# Tuning a minibinder against a cytochrome c domain protein

The starting design was a 90-residue minibinder that laid its second helix across a cytochrome c domain-containing protein from Hyphomicrobiales. All structures and binding effects described here were computed, not measured in a lab.

Target: MRVTIASIIAGSNAIVPAVHAQDIHEGRQLALEVCAVCHAVLTGQAQSPFAEAPSFEAVAAIPGMTAAALNVWLTAQDHPTMPNIVLSQTDVQDVSAYILSLRK

Starting binder: SEAERERRRERNAPFRAFAQKKVKKKVKKLLKRLEKDASPETIRKVMRKILREYMKTYKEFVERGVDPEDFNPIKALFDEALATVKEYAQ

At one end of the interface, binder Arg48 met the target's acidic Glu26, Glu33 and Asp91. In the middle, binder Leu51, Tyr54 and Met55 covered a nonpolar patch made of target Val34, Val37, Pro83 and Ile85. At the far end, binder Lys59 and Val62 reached the target loop carrying Phe50. Each design below was made from the baseline, meaning the best design up to that point.

## 1. Arg48 to Met and Arg52 to Leu

Binder Arg48 formed salt bridges with the acidic patch, while Arg52 hydrogen-bonded to the backbone of target Glu33. Replacing both was predicted to be severely damaging, and the binder could not be placed reliably. Losing two positive charges beside an acidic surface was a likely cause.

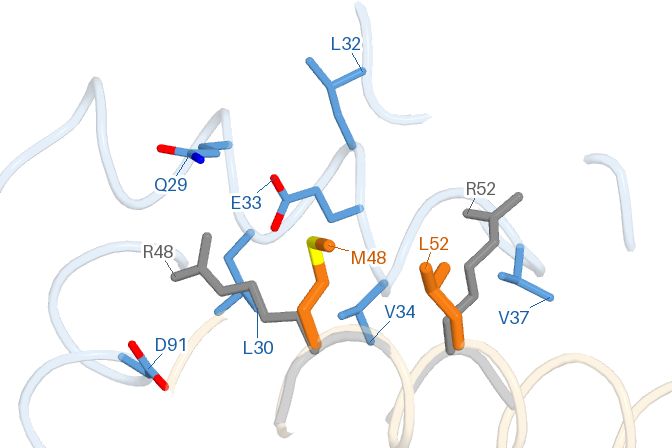
Arg48 to Met and Arg52 to Leu on the earlier pose near target Glu33 and Asp91, with old side chains gray, new ones orange and target residues blue. Only one of the repeated predictions is pictured each time, with dashes for its possible hydrogen bonds; the text follows the consensus of the predictions, so the two can differ.

## 2. Tyr58 to His

Binder Tyr58 rested on target Pro83 and hydrogen-bonded to the Pro80 backbone. With histidine, predicted affinity was lower. His58 touched target Phe50 instead, the binder shifted, and its Arg48 lost two salt bridges. The shorter ring may have anchored this end less well.

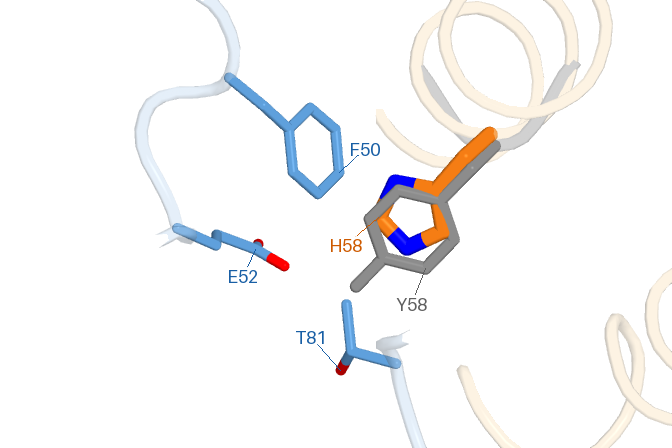
Tyr58 to His near target Phe50 and Thr81, with the old binder laid onto the new pose.

## 3. Arg44 to Lys

Arg44, on the binder's second helix, had no lasting contact with the target. The lysine version scored above the start and became the baseline. Lys44 formed a salt bridge with target Glu26, and binder Arg48 gained contact with target Val34. Since the charge was unchanged, lysine's shape probably suited the spot better.

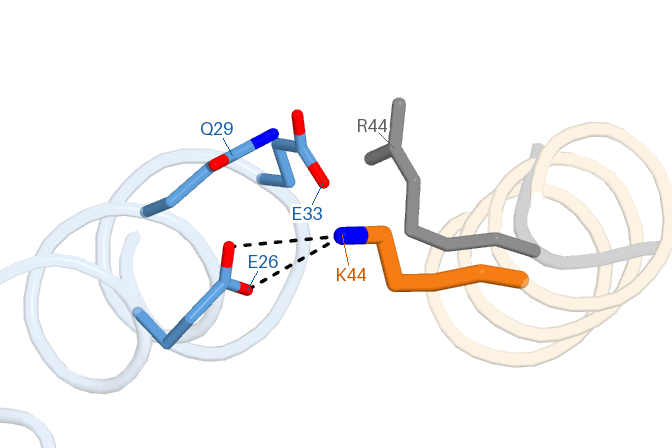
Arg44 to Lys beside target Glu26, Gln29 and Glu33.

## 4. Glu6 to Arg and Tyr58 to His

Glu6, on the binder's first helix, had no steady partner on the target, while binder Tyr58 leaned on target Pro83. The pair was predicted to diminish binding. Arg6 found no partner either, His58 again met target Phe50 in a shifted pose, and target Glu26 lost its salt bridges to the binder. The resemblance to design 2 pointed toward the histidine.

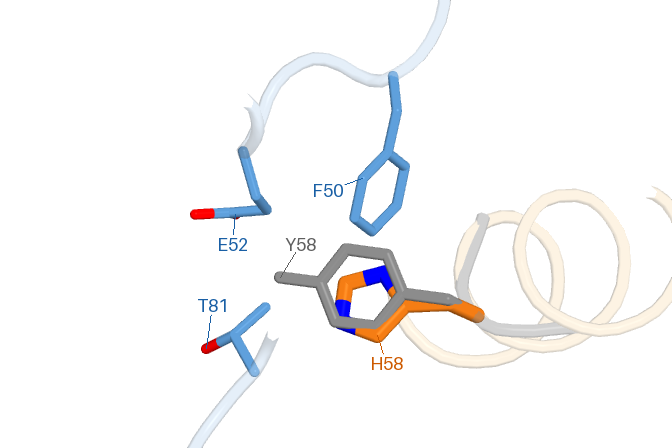
Tyr58 to His near target Phe50 and Glu52, with the old binder superimposed on the new pose.

## 5. Tyr54 to Phe and Met55 to Val

Both binder residues lay against target Pro83 and Ile85, and Met55 also reached target Val37. This design scored far below the baseline. The binder took a different pose, with both new side chains touching target Phe50. Valine may have been too short to span the patch, though the two swaps were not tested apart.

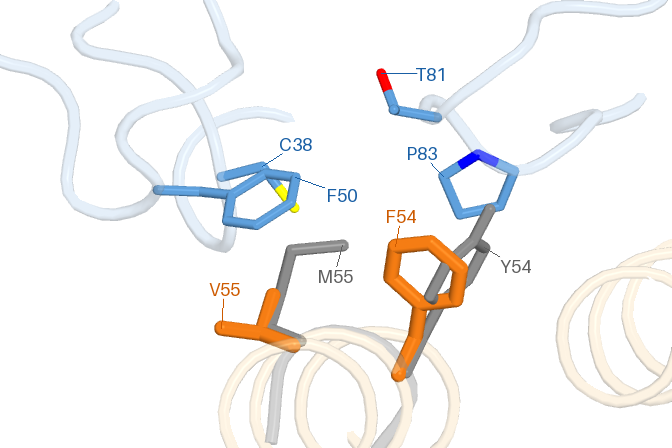
Tyr54 to Phe and Met55 to Val near target Phe50 and Pro83, with the old binder laid onto the new pose.

## 6. Leu51 to Met and Lys86 to Val

Binder Leu51 nestled against target Val34 and Ile85, whereas Lys86, on the third helix, only grazed the target. Predicted affinity was much lower, and no dependable pose emerged. Methionine might have fitted the patch poorly, or valine might have unsettled its helix, but the cause remained unclear.

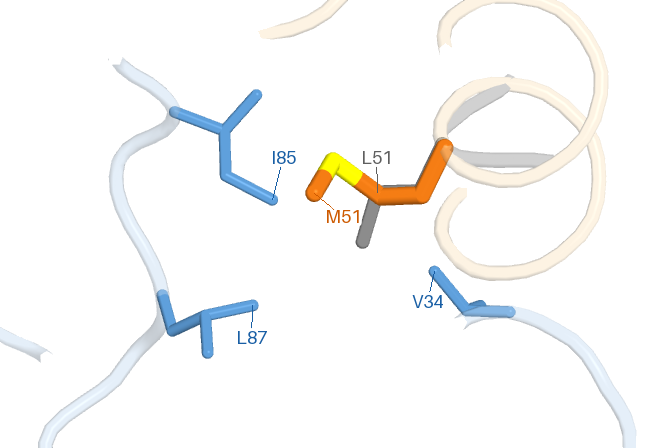
Leu51 to Met on the earlier pose, near target Val34, Ile85 and Leu87.

## 7. Met47 to Lys and Tyr54 to Leu

Binder Met47 made no consistent target contact, and Tyr54 covered target Pro83 and Ile85. Together the swaps were predicted to boost binding, and both joined Lys44 in the baseline.

Lys47 took over the salt bridge to target Asp91 from binder Arg48. Leu54 kept the tyrosine's nonpolar contacts, and binder Lys75, on the third helix, gained a hydrogen bond to the backbone of target Asn84. The added charge may have suited the acidic patch, and the smaller leucine may have let the third helix approach, but neither swap could be credited alone.

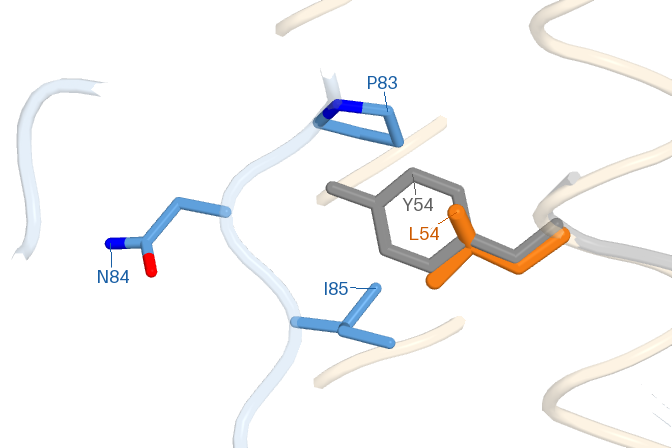
Tyr54 to Leu beside target Pro83, Asn84 and Ile85.

## 8. Glu4 to Arg

Glu4 sat on the binder's first helix, away from the target. Reversing its charge was predicted to be tolerated, with no clear gain, so the baseline stood. Binder Tyr58 picked up a contact with target Thr81, but Arg4 was probably too remote to matter.

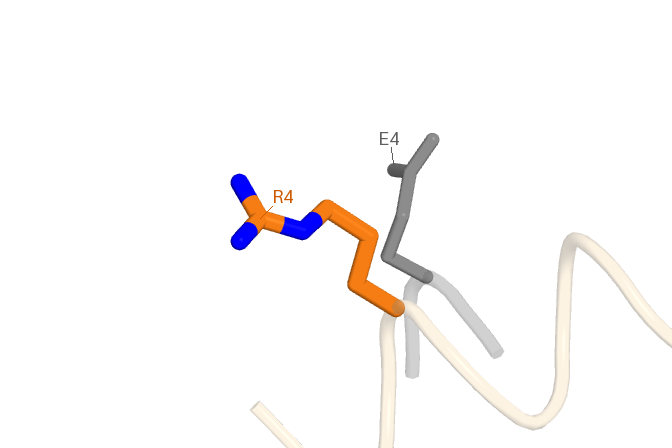
Glu4 to Arg, with no target residue close enough to show.

## 9. Arg48 to Ala and Lys59 to Arg

Binder Arg48 paired with target Glu26 and Glu33 and lay across Leu30 and Val34. Binder Lys59 touched target Cys38 and Pro49. The design scored below the baseline. Ala48 merely touched target Glu33, while Arg59 added hydrogen bonds to the backbones of target Val37 and Pro49. The losses at position 48 probably outweighed those additions.

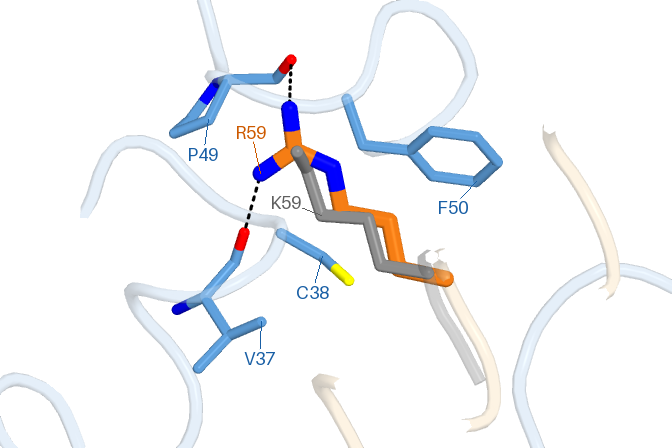
Lys59 to Arg among target Val37, Cys38, Pro49 and Phe50.

## 10. Arg48 to Lys and Leu54 to His

Binder Arg48 bridged two target glutamates, and Leu54 sat on target Pro83 and Ile85. These swaps were predicted to be damaging. Lys48 kept only target Glu33, and His54 only target Ile85. Lysine lacks arginine's broad charged tip and histidine is more polar than leucine, so either could have contributed.

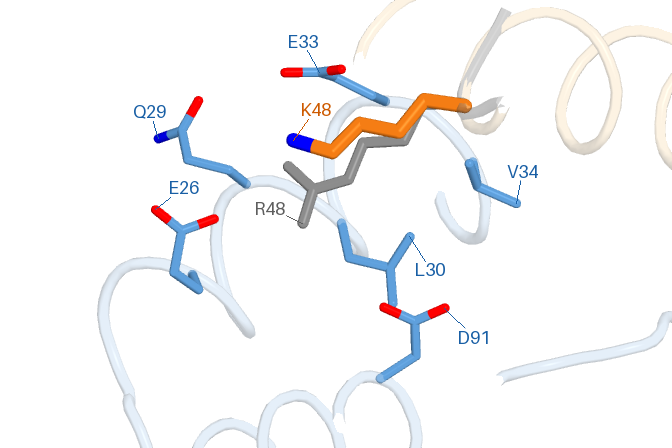
Arg48 to Lys near target Glu26, Leu30, Glu33 and Val34.

## 11. Arg52 to Ile and Lys56 to Met

Both binder residues touched target Val37, and Arg52 also hydrogen-bonded to the backbone of target Glu33. Predicted affinity fell sharply. The new side chains still reached the target, but the hydrogen bond vanished, and binder Arg48, Leu54 and Lys59 each lost a contact. Nonpolar surface apparently could not replace that bond or the positive charges.

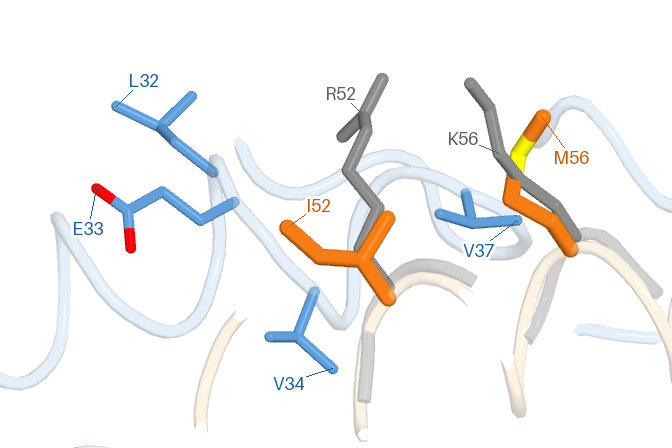
Arg52 to Ile and Lys56 to Met beside target Glu33, Val34 and Val37.

## 12. Tyr58 to Arg

In the baseline, binder Tyr58 rested against target Pro83. Arginine scored about level with it and was not kept. Arg58 held that contact and hydrogen-bonded to the backbones of target Pro80 and Thr81, while binder Lys59 lost target Pro49. The gains and losses may have cancelled.

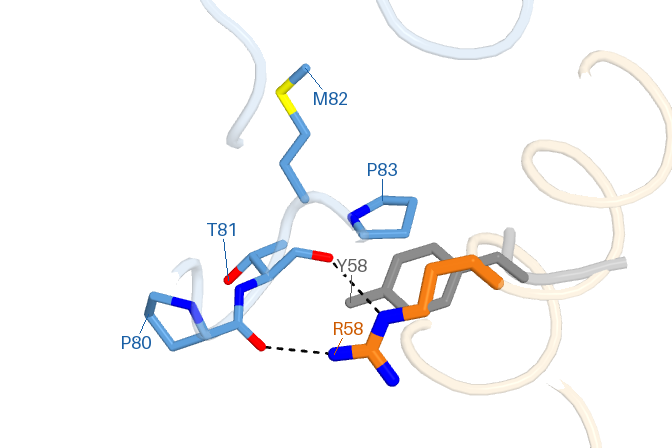
Tyr58 to Arg alongside target Pro80, Thr81 and Pro83.

## 13. Tyr58 to Ile

This swap replaced the same binder ring over target Pro83 with a branched side chain. It was predicted to diminish binding. Ile58 still touched the proline, but binder Leu54 no longer did, and binder Lys75 lost its close packing against target Asn84. Taken with histidine and arginine, this suggested that position 58 needed reach more than aromaticity.

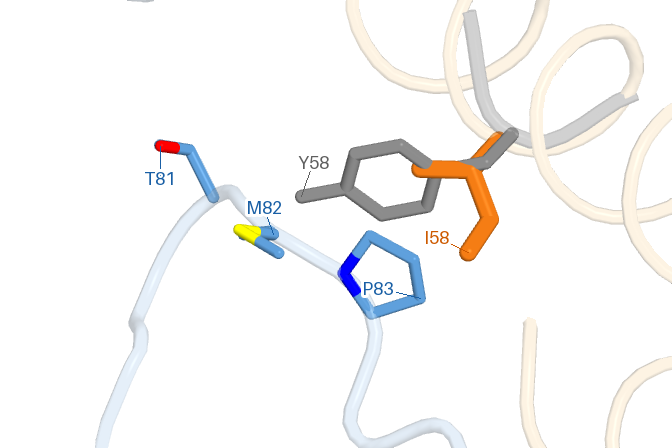
Tyr58 to Ile next to target Thr81, Met82 and Pro83.

## 14. Lys59 to Arg

Binder Lys59, which contacted target Cys38 and Pro49, was now swapped alone. Predicted affinity was essentially unchanged, and the baseline kept lysine. Arg59 made the backbone hydrogen bonds seen in design 9 and also touched target Phe50, so extra contacts did not guarantee a gain. The result implicated Arg48 to Ala in that earlier decline.

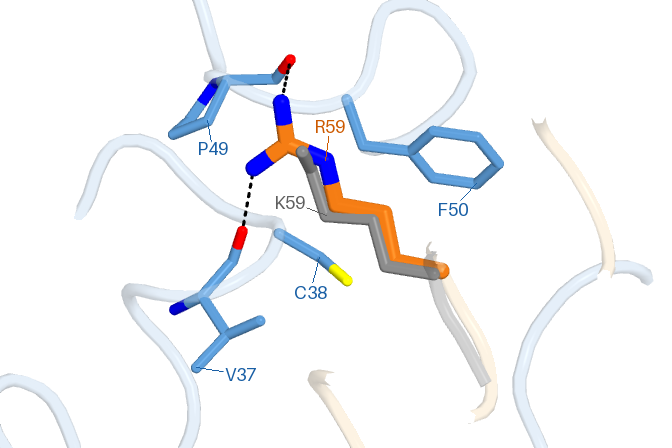
Lys59 to Arg near target Val37, Cys38, Pro49 and Phe50.

## 15. Met55 to Asp

Binder Met55 spanned target Val37, Pro83 and Ile85 at the center of the interface. Aspartate was predicted to be highly damaging, leaving the binder's placement uncertain. Burying a short, charged side chain among nonpolar ones means shedding water without gaining a partner, which likely explained the drop.

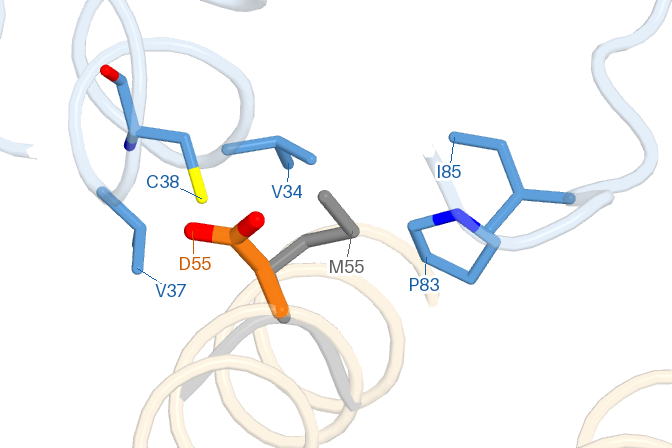
Met55 to Asp on the earlier pose, among target Val37, Pro83 and Ile85.

## 16. Arg52 to Pro and Met55 to Arg

Binder Arg52 held the backbone of target Glu33, and binder Met55 covered the nonpolar patch. The design scored far below the baseline and gave no trustworthy pose. Proline tends to break helices, and arginine brought a charge to the nonpolar center, so either swap could have been responsible.

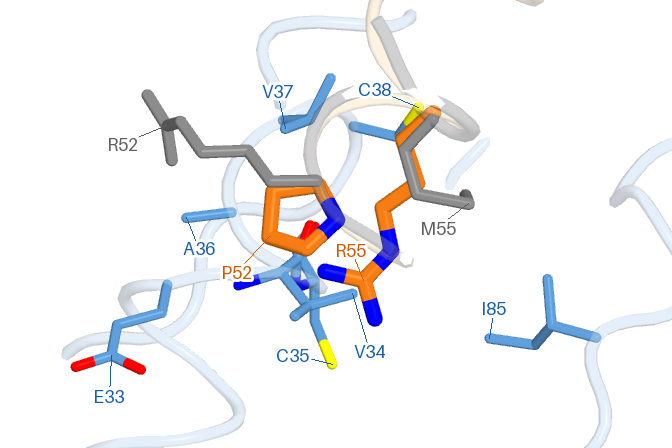
Arg52 to Pro and Met55 to Arg on the earlier pose, near target Glu33, Val37 and Ile85.

## What this target wants from a binder

The best design overall was design 7, which carried Arg44 to Lys, Met47 to Lys and Tyr54 to Leu. It scored far above the start, and its interface was predicted with confidence.

Final binder: SEAERERRRERNAPFRAFAQKKVKKKVKKLLKRLEKDASPETIKKVKRKILRELMKTYKEFVERGVDPEDFNPIKALFDEALATVKEYAQ

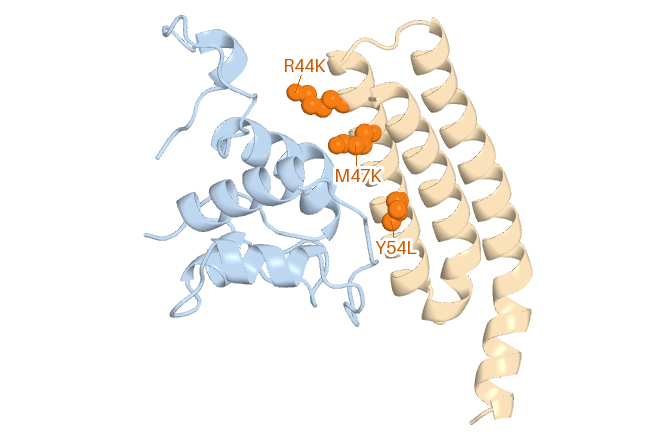
The final complex, with the target pale blue, the binder pale orange and side chains that differ from the start as orange spheres.

The predictions favored positive side chains facing target Glu26, Glu33 and Asp91: lysine at binder positions 44 and 47, and arginine at 48 and 52. In the center, they favored nonpolar Leu51, Leu54 and Met55 on the binder against target Val34, Val37, Pro83 and Ile85. Support for several of these choices came only from paired swaps. Farther along, binder position 58 did best with a long side chain, tyrosine or arginine, and position 59 accepted lysine or arginine.

The predictions argued against stripping positive charge from the binder's second helix, shortening position 58 to histidine or isoleucine, and placing a charge at position 55. Every design that replaced binder Arg52 or Met55 had much lower predicted affinity.